The target is a DUF4387 domain-containing protein from Bacillota, and the sequence used here may represent one domain of it. The site lies mostly on its strands and neighbouring loops, where hydrophobic and aromatic side chains mingle with charged ones.

Target sequence: MRLMDYAEVIRSKNASPFITTLDIFFSDGEKYQTVRDSEAITPQAIAELYKIPLEDVLGIWFVDECLGIKISFLKPVPSDDPTCADLYGAQQSSPLFELNID

The binder is a nanobody, numbered sequentially along its chain rather than by an antibody scheme.

Starting nanobody: QVQLQESGGGLVQAGSSLRLACAATGSGYEIILFGWYRQAPGKQRGMVAIITTRGSTRYADSVKGRFTISRDNAKNTVYLQMNSLKPEDTATYYCHADALDLESPFGDFDDYWGQGTQVTVSS

Predicted starting complex, target first:
Amino acid sequence: MRLMDYAEVIRSKNASPFITTLDIFFSDGEKYQTVRDSEAITPQAIAELYKIPLEDVLGIWFVDECLGIKISFLKPVPSDDPTCADLYGAQQSSPLFELNID
Amino acid sequence: QVQLQESGGGLVQAGSSLRLACAATGSGYEIILFGWYRQAPGKQRGMVAIITTRGSTRYADSVKGRFTISRDNAKNTVYLQMNSLKPEDTATYYCHADALDLESPFGDFDDYWGQGTQVTVSS
């Protein structure tokens, strides 16, 4: 199943001029625990999904009390390839939707 | 809370070097990113350099190759090594930190700023 099948909310925000943050919230403790325990959300997975260096993934925080996951990474540097810049500008949370949990 | 204390500014001649330092103290926060910003009279404050907790760096084009940002995690201190200084580098330099409040992790990052240190480069 995909992350979007478990999560109640998947959103992105610009935490600062240089940092993108993704918030994932669950309405159900069992759905949250399934995603957390799957180990699908890792710095490596985020780096591959967003096509960024592993060192640009700044943190992943699992907050059990809120049934939520916070992910922060350094915004990609614009390249001479305009298609890369357009992808990240369009919708920053959408790569998470299809992440395979199972 | 995070407190930032800057040092190392001064008056130097063009071509000289300076090293700025900014020590961070406080608890209850995780600093995600440090930065140096500068503001000359009549201009907007602009980014000079940033460094993340993982060591990634970004620089303004005007300082690439001349300035180097670094950090010492043991001292919780960020540095800006400024080489080949030009009169155009004259500004108040501010230390900045983005910090995660460990008691409100889904809130926005808190911004912390130093009081600024003057760098003046004479021709």

All structures and binding effects below came from computation, not measurement. Each design was made from, and compared with, the best one so far, called the parent sequence. Substitutions always refer to the nanobody.

## Design 1: L33S

L33S, in CDR1, was predicted to weaken binding. Leucine had rested against target I19, which the small, polar serine hardly reached, and binder F109 also lost contact with target K70. A new salt bridge between binder R58 and target D56 apparently could not make up for the lost hydrophobic packing.

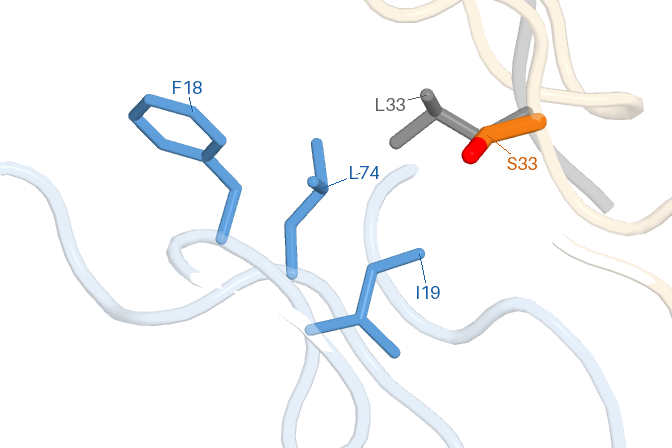
L33S beside target F18, I19 and L74, with the old side chain gray, the new one orange and target residues blue. Here and below, any dashes link polar atoms that lie close in one sampled model; some don't hold up in repeat predictions, and the text doesn't count them.

## Design 2: L33I, I50L, P105T

With L33I, I50L and P105T together, predicted affinity fell. In the parent, these positions had touched target I19, F18 and V63, respectively. The variant could not be placed reliably on the target, so its contacts offered no explanation, and the starting sequence was kept.

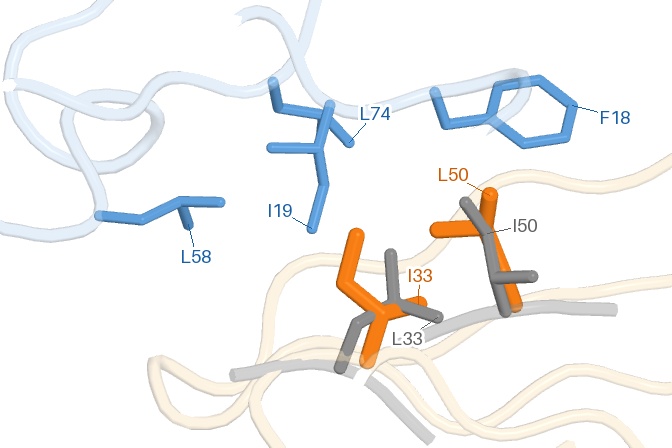
L33I and I50L near target F18, I19, L58 and L74.

## Design 3: R58Y

R58Y, in CDR2, was expected to hurt badly. Arginine had lain against target L74 and hydrogen-bonded to the backbone of target K75. No dependable binding pose emerged with tyrosine, but a rigid ring plausibly could not reproduce arginine's flexible stem and hydrogen-donating tip.

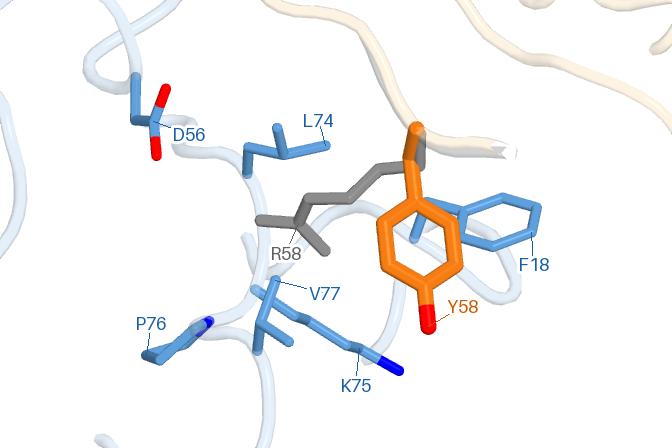
R58Y, overlaid on the parent's pose, near target L74, K75 and V77.

## Design 4: I32L, L100Q, P105I

The modelled interaction got stronger with I32L, L100Q and P105I, and this design became the parent sequence. In CDR3, glutamine 100 traded leucine's packing on target W61 and K70 for a hydrogen bond to that lysine. Isoleucine 105 kept proline's contact with target V63 and its backbone hydrogen bond to target K70, while adding packing against target W61 and K70.

In CDR1, leucine 32 still touched target I19 and W61 but no longer L58, and binder E30 lost its hydrogen bond to target W61. Pairing the lysine with a polar partner while covering nearby hydrophobic surface may have helped, though no single substitution could be credited.

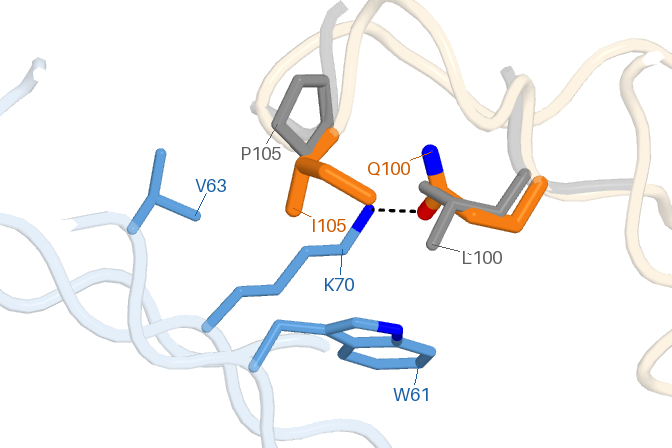
P105I and L100Q beside target W61, V63 and K70.

## Design 5: L33K

Predicted affinity dropped with L33K. In the new parent, leucine 33 contacted both target F18 and I19, whereas lysine reached only F18. Binder L32 also slipped off target I19, although binder D98 gained contact there. Together with the serine result, this suggested that the patch prefers a fully hydrophobic partner.

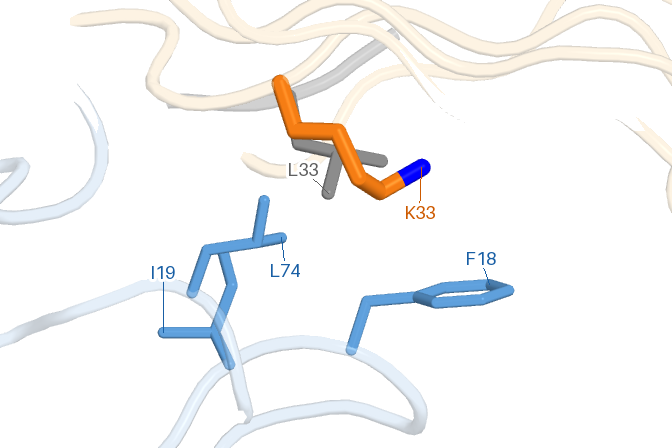
L33K next to target F18, I19 and L74.

## Design 6: F109L

F109L, in CDR3, was predicted to strengthen binding and was carried forward. Leucine preserved phenylalanine's contacts with target A15 and I19 but gave up target K70, while binder T53 gained packing on target L58. The smaller side chain may have let the nanobody settle more comfortably.

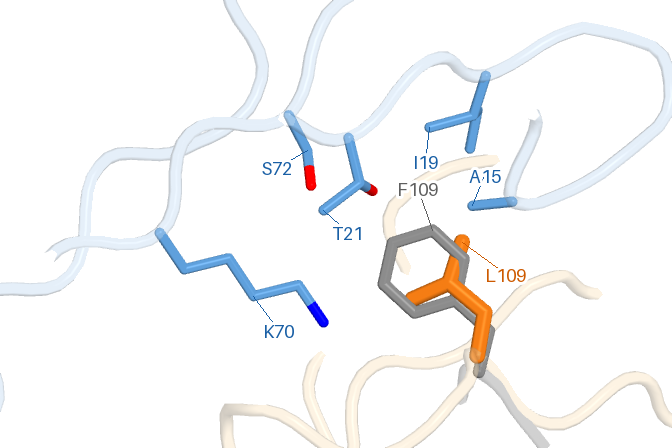
F109L among target A15, I19, T21, K70 and S72.

## Design 7: G107W

The modelled interaction weakened with G107W. Glycine's backbone had hydrogen-bonded to target K70, which tryptophan only grazed. Binder L33, T53 and I105 also lost their contacts with target F18, L58 and V63, respectively. The bulky ring probably disturbed the seating of CDR3 and the other loops.

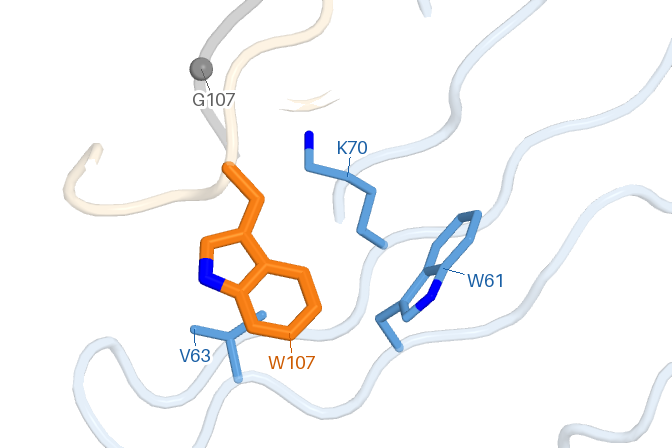
G107W near target W61, V63 and K70, with the parent overlaid on the new pose.

## Design 8: R58W, D98T, L102V

Combining R58W, D98T and L102V was expected to hurt. Tryptophan 58 touched target V77 but lost arginine's packing on target L74 and its bond to the K75 backbone. Threonine 98 lacked aspartate's hydrogen bond to target S16, and valine 102 gave up a marginal contact with target W61. The two missing hydrogen bonds were plausible causes, though contacts elsewhere vanished too.

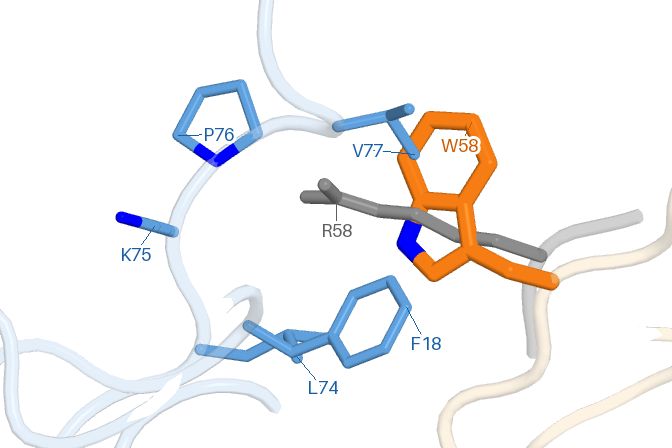
R58W near target F18, L74, K75 and V77.

## Design 9: R54Q

R54Q, in CDR2, left predicted affinity about the same, so the parent stayed. Glutamine lay against target E55 and L58 as arginine had, suggesting that the positive charge was dispensable. Elsewhere, gains and losses appeared to cancel, with new hydrogen bonds from binder E30 and S56 but lost contacts from binder T53 and G107.

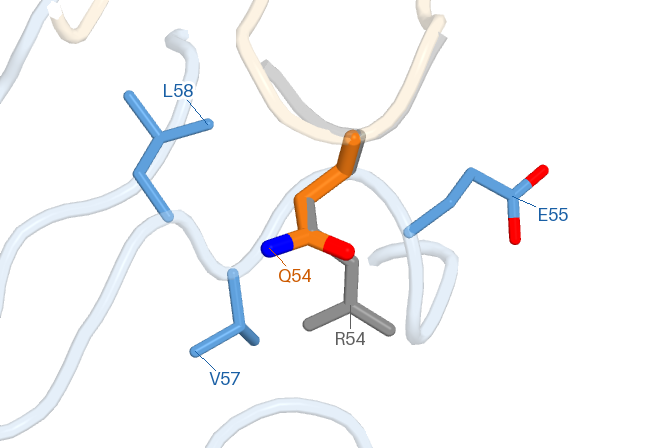
R54Q beside target E55, V57 and L58.

## Design 10: R58K, D98N, I105E

Predicted affinity fell sharply with R58K, D98N and I105E. Lysine 58 still touched target L74 but missed the K75 backbone, while asparagine 98 kept the hydrogen bond to target S16. Glutamate 105 touched target C66 in place of W61, V63 and K70, and its backbone hydrogen bond disappeared. A charge probably suited that largely hydrophobic surface poorly, but its effect was not isolated.

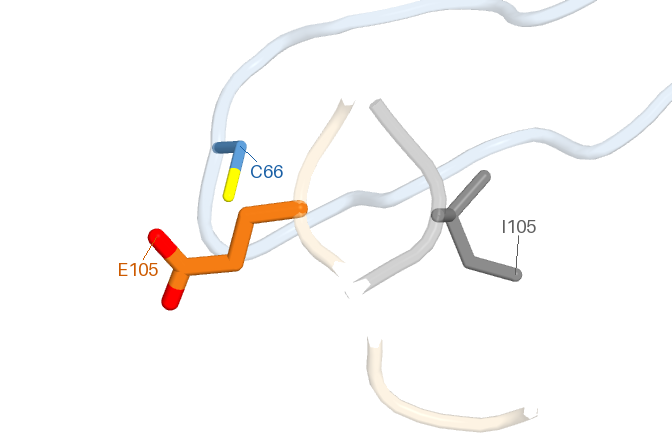
I105E near target C66, with the parent overlaid on the new pose.

## Design 11: I50R, D108E, L109M

I50R, D108E and L109M were together predicted to weaken binding greatly. Arginine 50 abandoned isoleucine's packing on target F18, and glutamate 108 lost aspartate's salt bridge to target K13. Methionine 109 kept leucine's contacts with target A15 and I19. Binder R58 also came away from target L74 and K75, perhaps crowded or repelled by the second arginine.

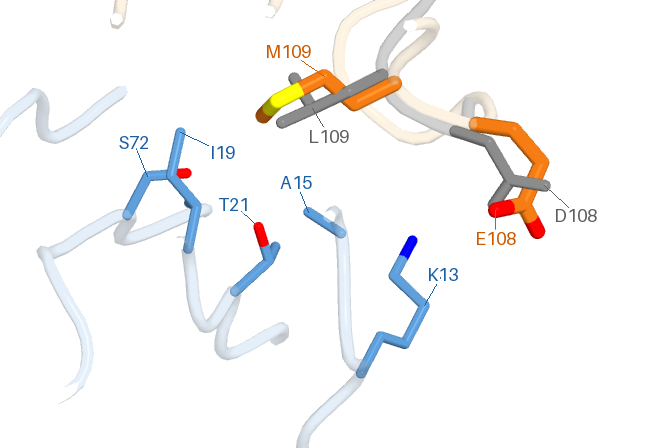
L109M and D108E near target K13, A15 and I19.

## Design 12: R54T

R54T was expected to help, and it entered the parent sequence. Threonine retained the packing on target L58 and replaced arginine's contact with target E55 by a hydrogen bond to that residue's backbone. Binder E30 bonded to target W61 again and binder S56 to the target E55 backbone, while binder G107 lost its bond to target K70.

Glutamine had brought these same changes at the other positions without a predicted benefit, which pointed to threonine's own hydrogen bond as the likely difference.

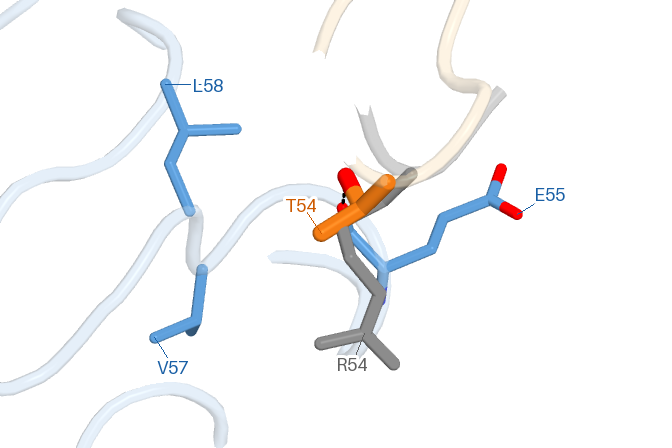
R54T alongside target E55, V57 and L58.

## Design 13: I50L, S56V, D98G

The modelled interaction became much weaker with I50L, S56V and D98G. Leucine 50 still contacted target F18. Valine 56 touched target E55 and L74 but, lacking a hydroxyl, lost serine's hydrogen bonds to target D56 and the E55 backbone. Glycine 98 surrendered the bond to target S16. Removing polar partners from two parts of the site probably cost more than the new packing returned.

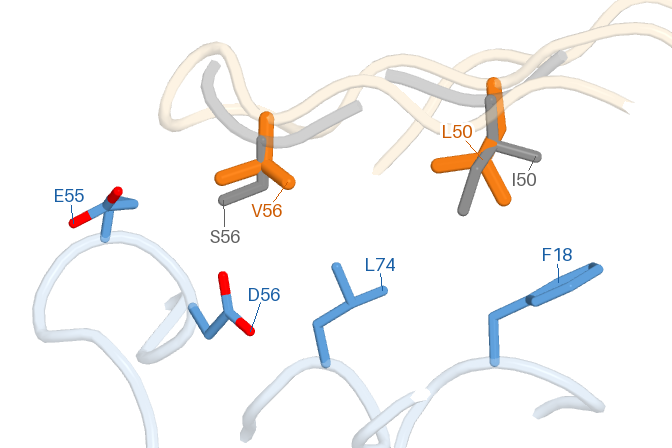
S56V and I50L near target F18, E55, D56 and L74.

## Design 14: L33I, R58Y, Q100W

L33I, R58Y and Q100W produced a steep fall in predicted affinity. The original residues had engaged target F18 and I19, the loop around target K75, and target W61 and K70, respectively. The variant's placement was too uncertain to interpret. Since R58Y alone had behaved similarly, little could be learned about the other two.

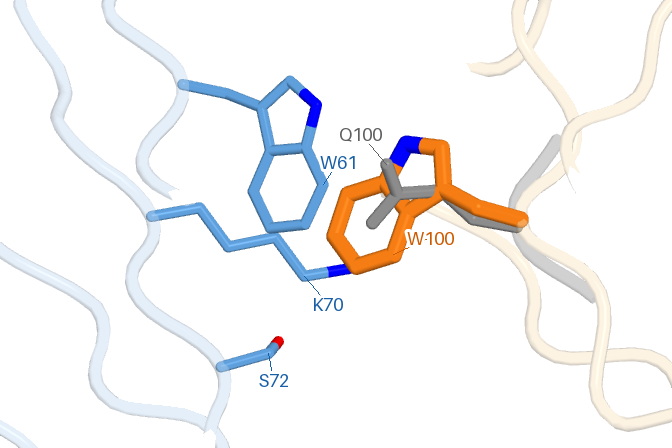
Q100W, overlaid on the parent's pose, near target W61, K70 and S72.

## Design 15: L33G, I105V, G107A

Together, L33G, I105V and G107A were expected to hurt severely. Valine 105 kept all of isoleucine's partners, and alanine 107 brushed target K13 and K70 as glycine had. Glycine 33, however, left target F18 and I19 uncovered, and binder L32 lost target I19 too. Removing leucine 33 was the likeliest cause, in keeping with the single substitutions there.

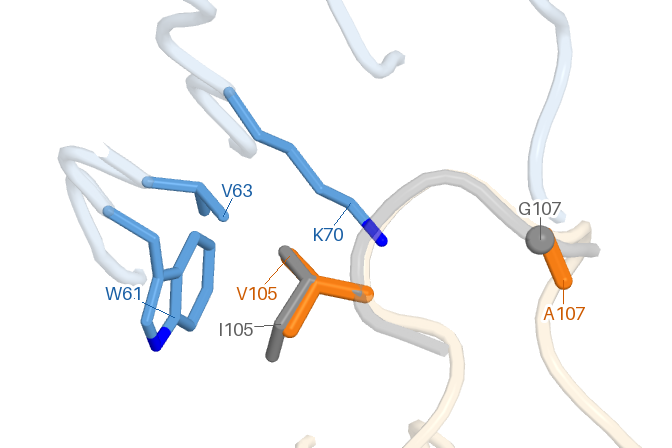
I105V and G107A beside target W61, V63 and K70.

## Design 16: D98E

D98E made no appreciable difference to predicted binding and was not kept. Glutamate hydrogen-bonded to target S16 just as aspartate had, so the position seemed to tolerate a longer side chain carrying the same carboxylate.

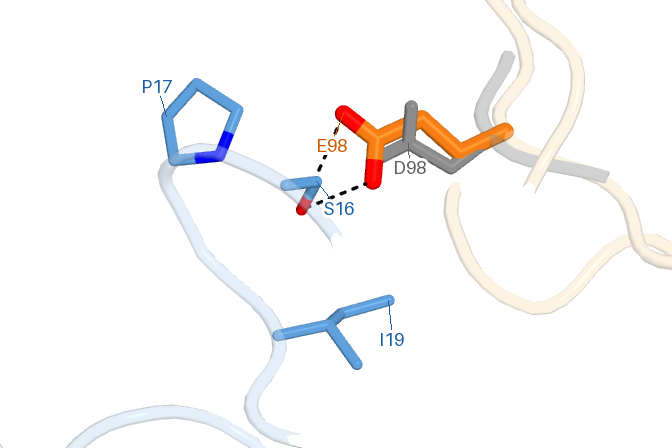
D98E near target S16, P17 and I19.

## Design 17: E103L

With E103L, the modelled interaction was essentially unchanged, and the parent stood. Neither side chain made lasting contact with the target. Even within CDR3, added hydrophobicity offers little without a surface to bury it against.

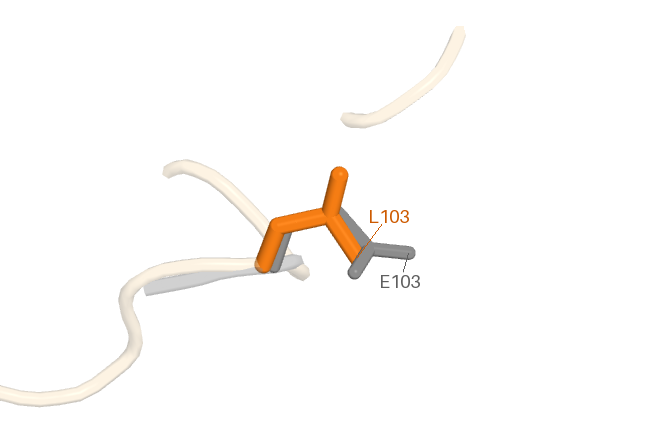
E103L, with no target residue close enough to be drawn.

## Design 18: Y29L

Predicted affinity held roughly level with Y29L, in CDR1, and the substitution was set aside. Neither tyrosine nor leucine engaged the target steadily. Neighbouring E30 lost its hydrogen bond to target W61, suggesting that this bond contributed little.

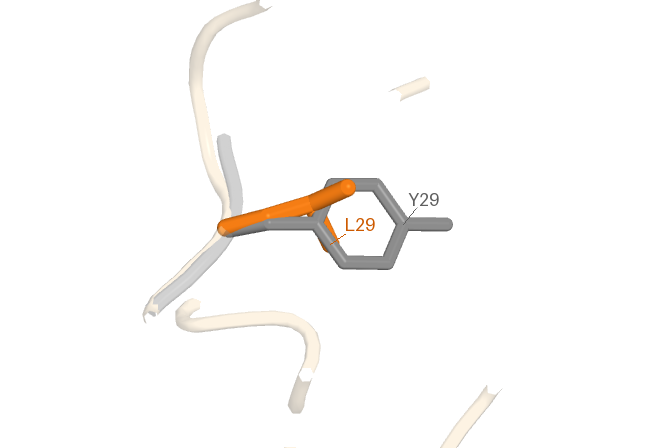
Y29L, with no target residue within drawing range.

## Design 19: T54V

T54V was predicted to weaken binding. Valine has nearly threonine's shape, with a methyl in place of the hydroxyl. It kept the packing on target L58 but lost the hydrogen bond to the target E55 backbone, supporting the inference that the hydroxyl mattered. Binder I105 also lost contact with target W61.

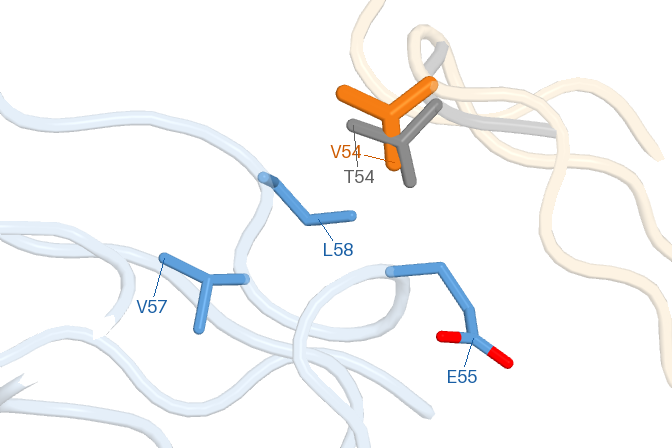
T54V next to target E55, V57 and L58.

## What the predictions favor

Design 12 was the best overall, carrying I32L, R54T, L100Q, P105I and F109L. Its predicted binding was far stronger than the starting nanobody's, and its interface was modelled with confidence.

Final nanobody: QVQLQESGGGLVQAGSSLRLACAATGSGYEILLFGWYRQAPGKQRGMVAIITTTGSTRYADSVKGRFTISRDNAKNTVYLQMNSLKPEDTATYYCHADAQDLESIFGDLDDYWGQGTQVTVSS

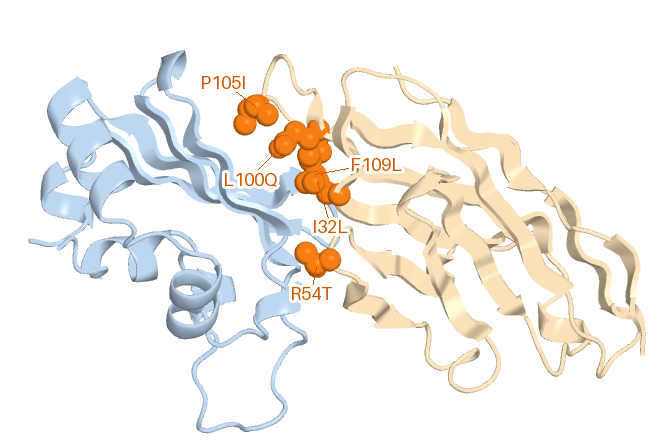
The final complex, with the target pale blue, the binder pale orange and side chains that differ from the start as orange spheres.

The predictions favored hydrophobic cover for target F18 and I19, supplied by binder L32, L33, M47, I50 and L109. In CDR3, they favored a branched hydrophobic residue at 105 against target W61 and V63, with Q100 hydrogen-bonding to target K70. Binder F106 lay against a broad patch including target F25, V63 and I69, although it was never varied.

The polar contacts called for a small hydroxyl-bearing residue at 54 and probably 56, facing target E55 and D56, arginine at 58 for the target K75 backbone, and aspartate or glutamate at 98 for target S16. The computed results argued against small or charged residues at 33, aromatic rings at 58, bulk at 107 and, less certainly, charges at 50 or 105.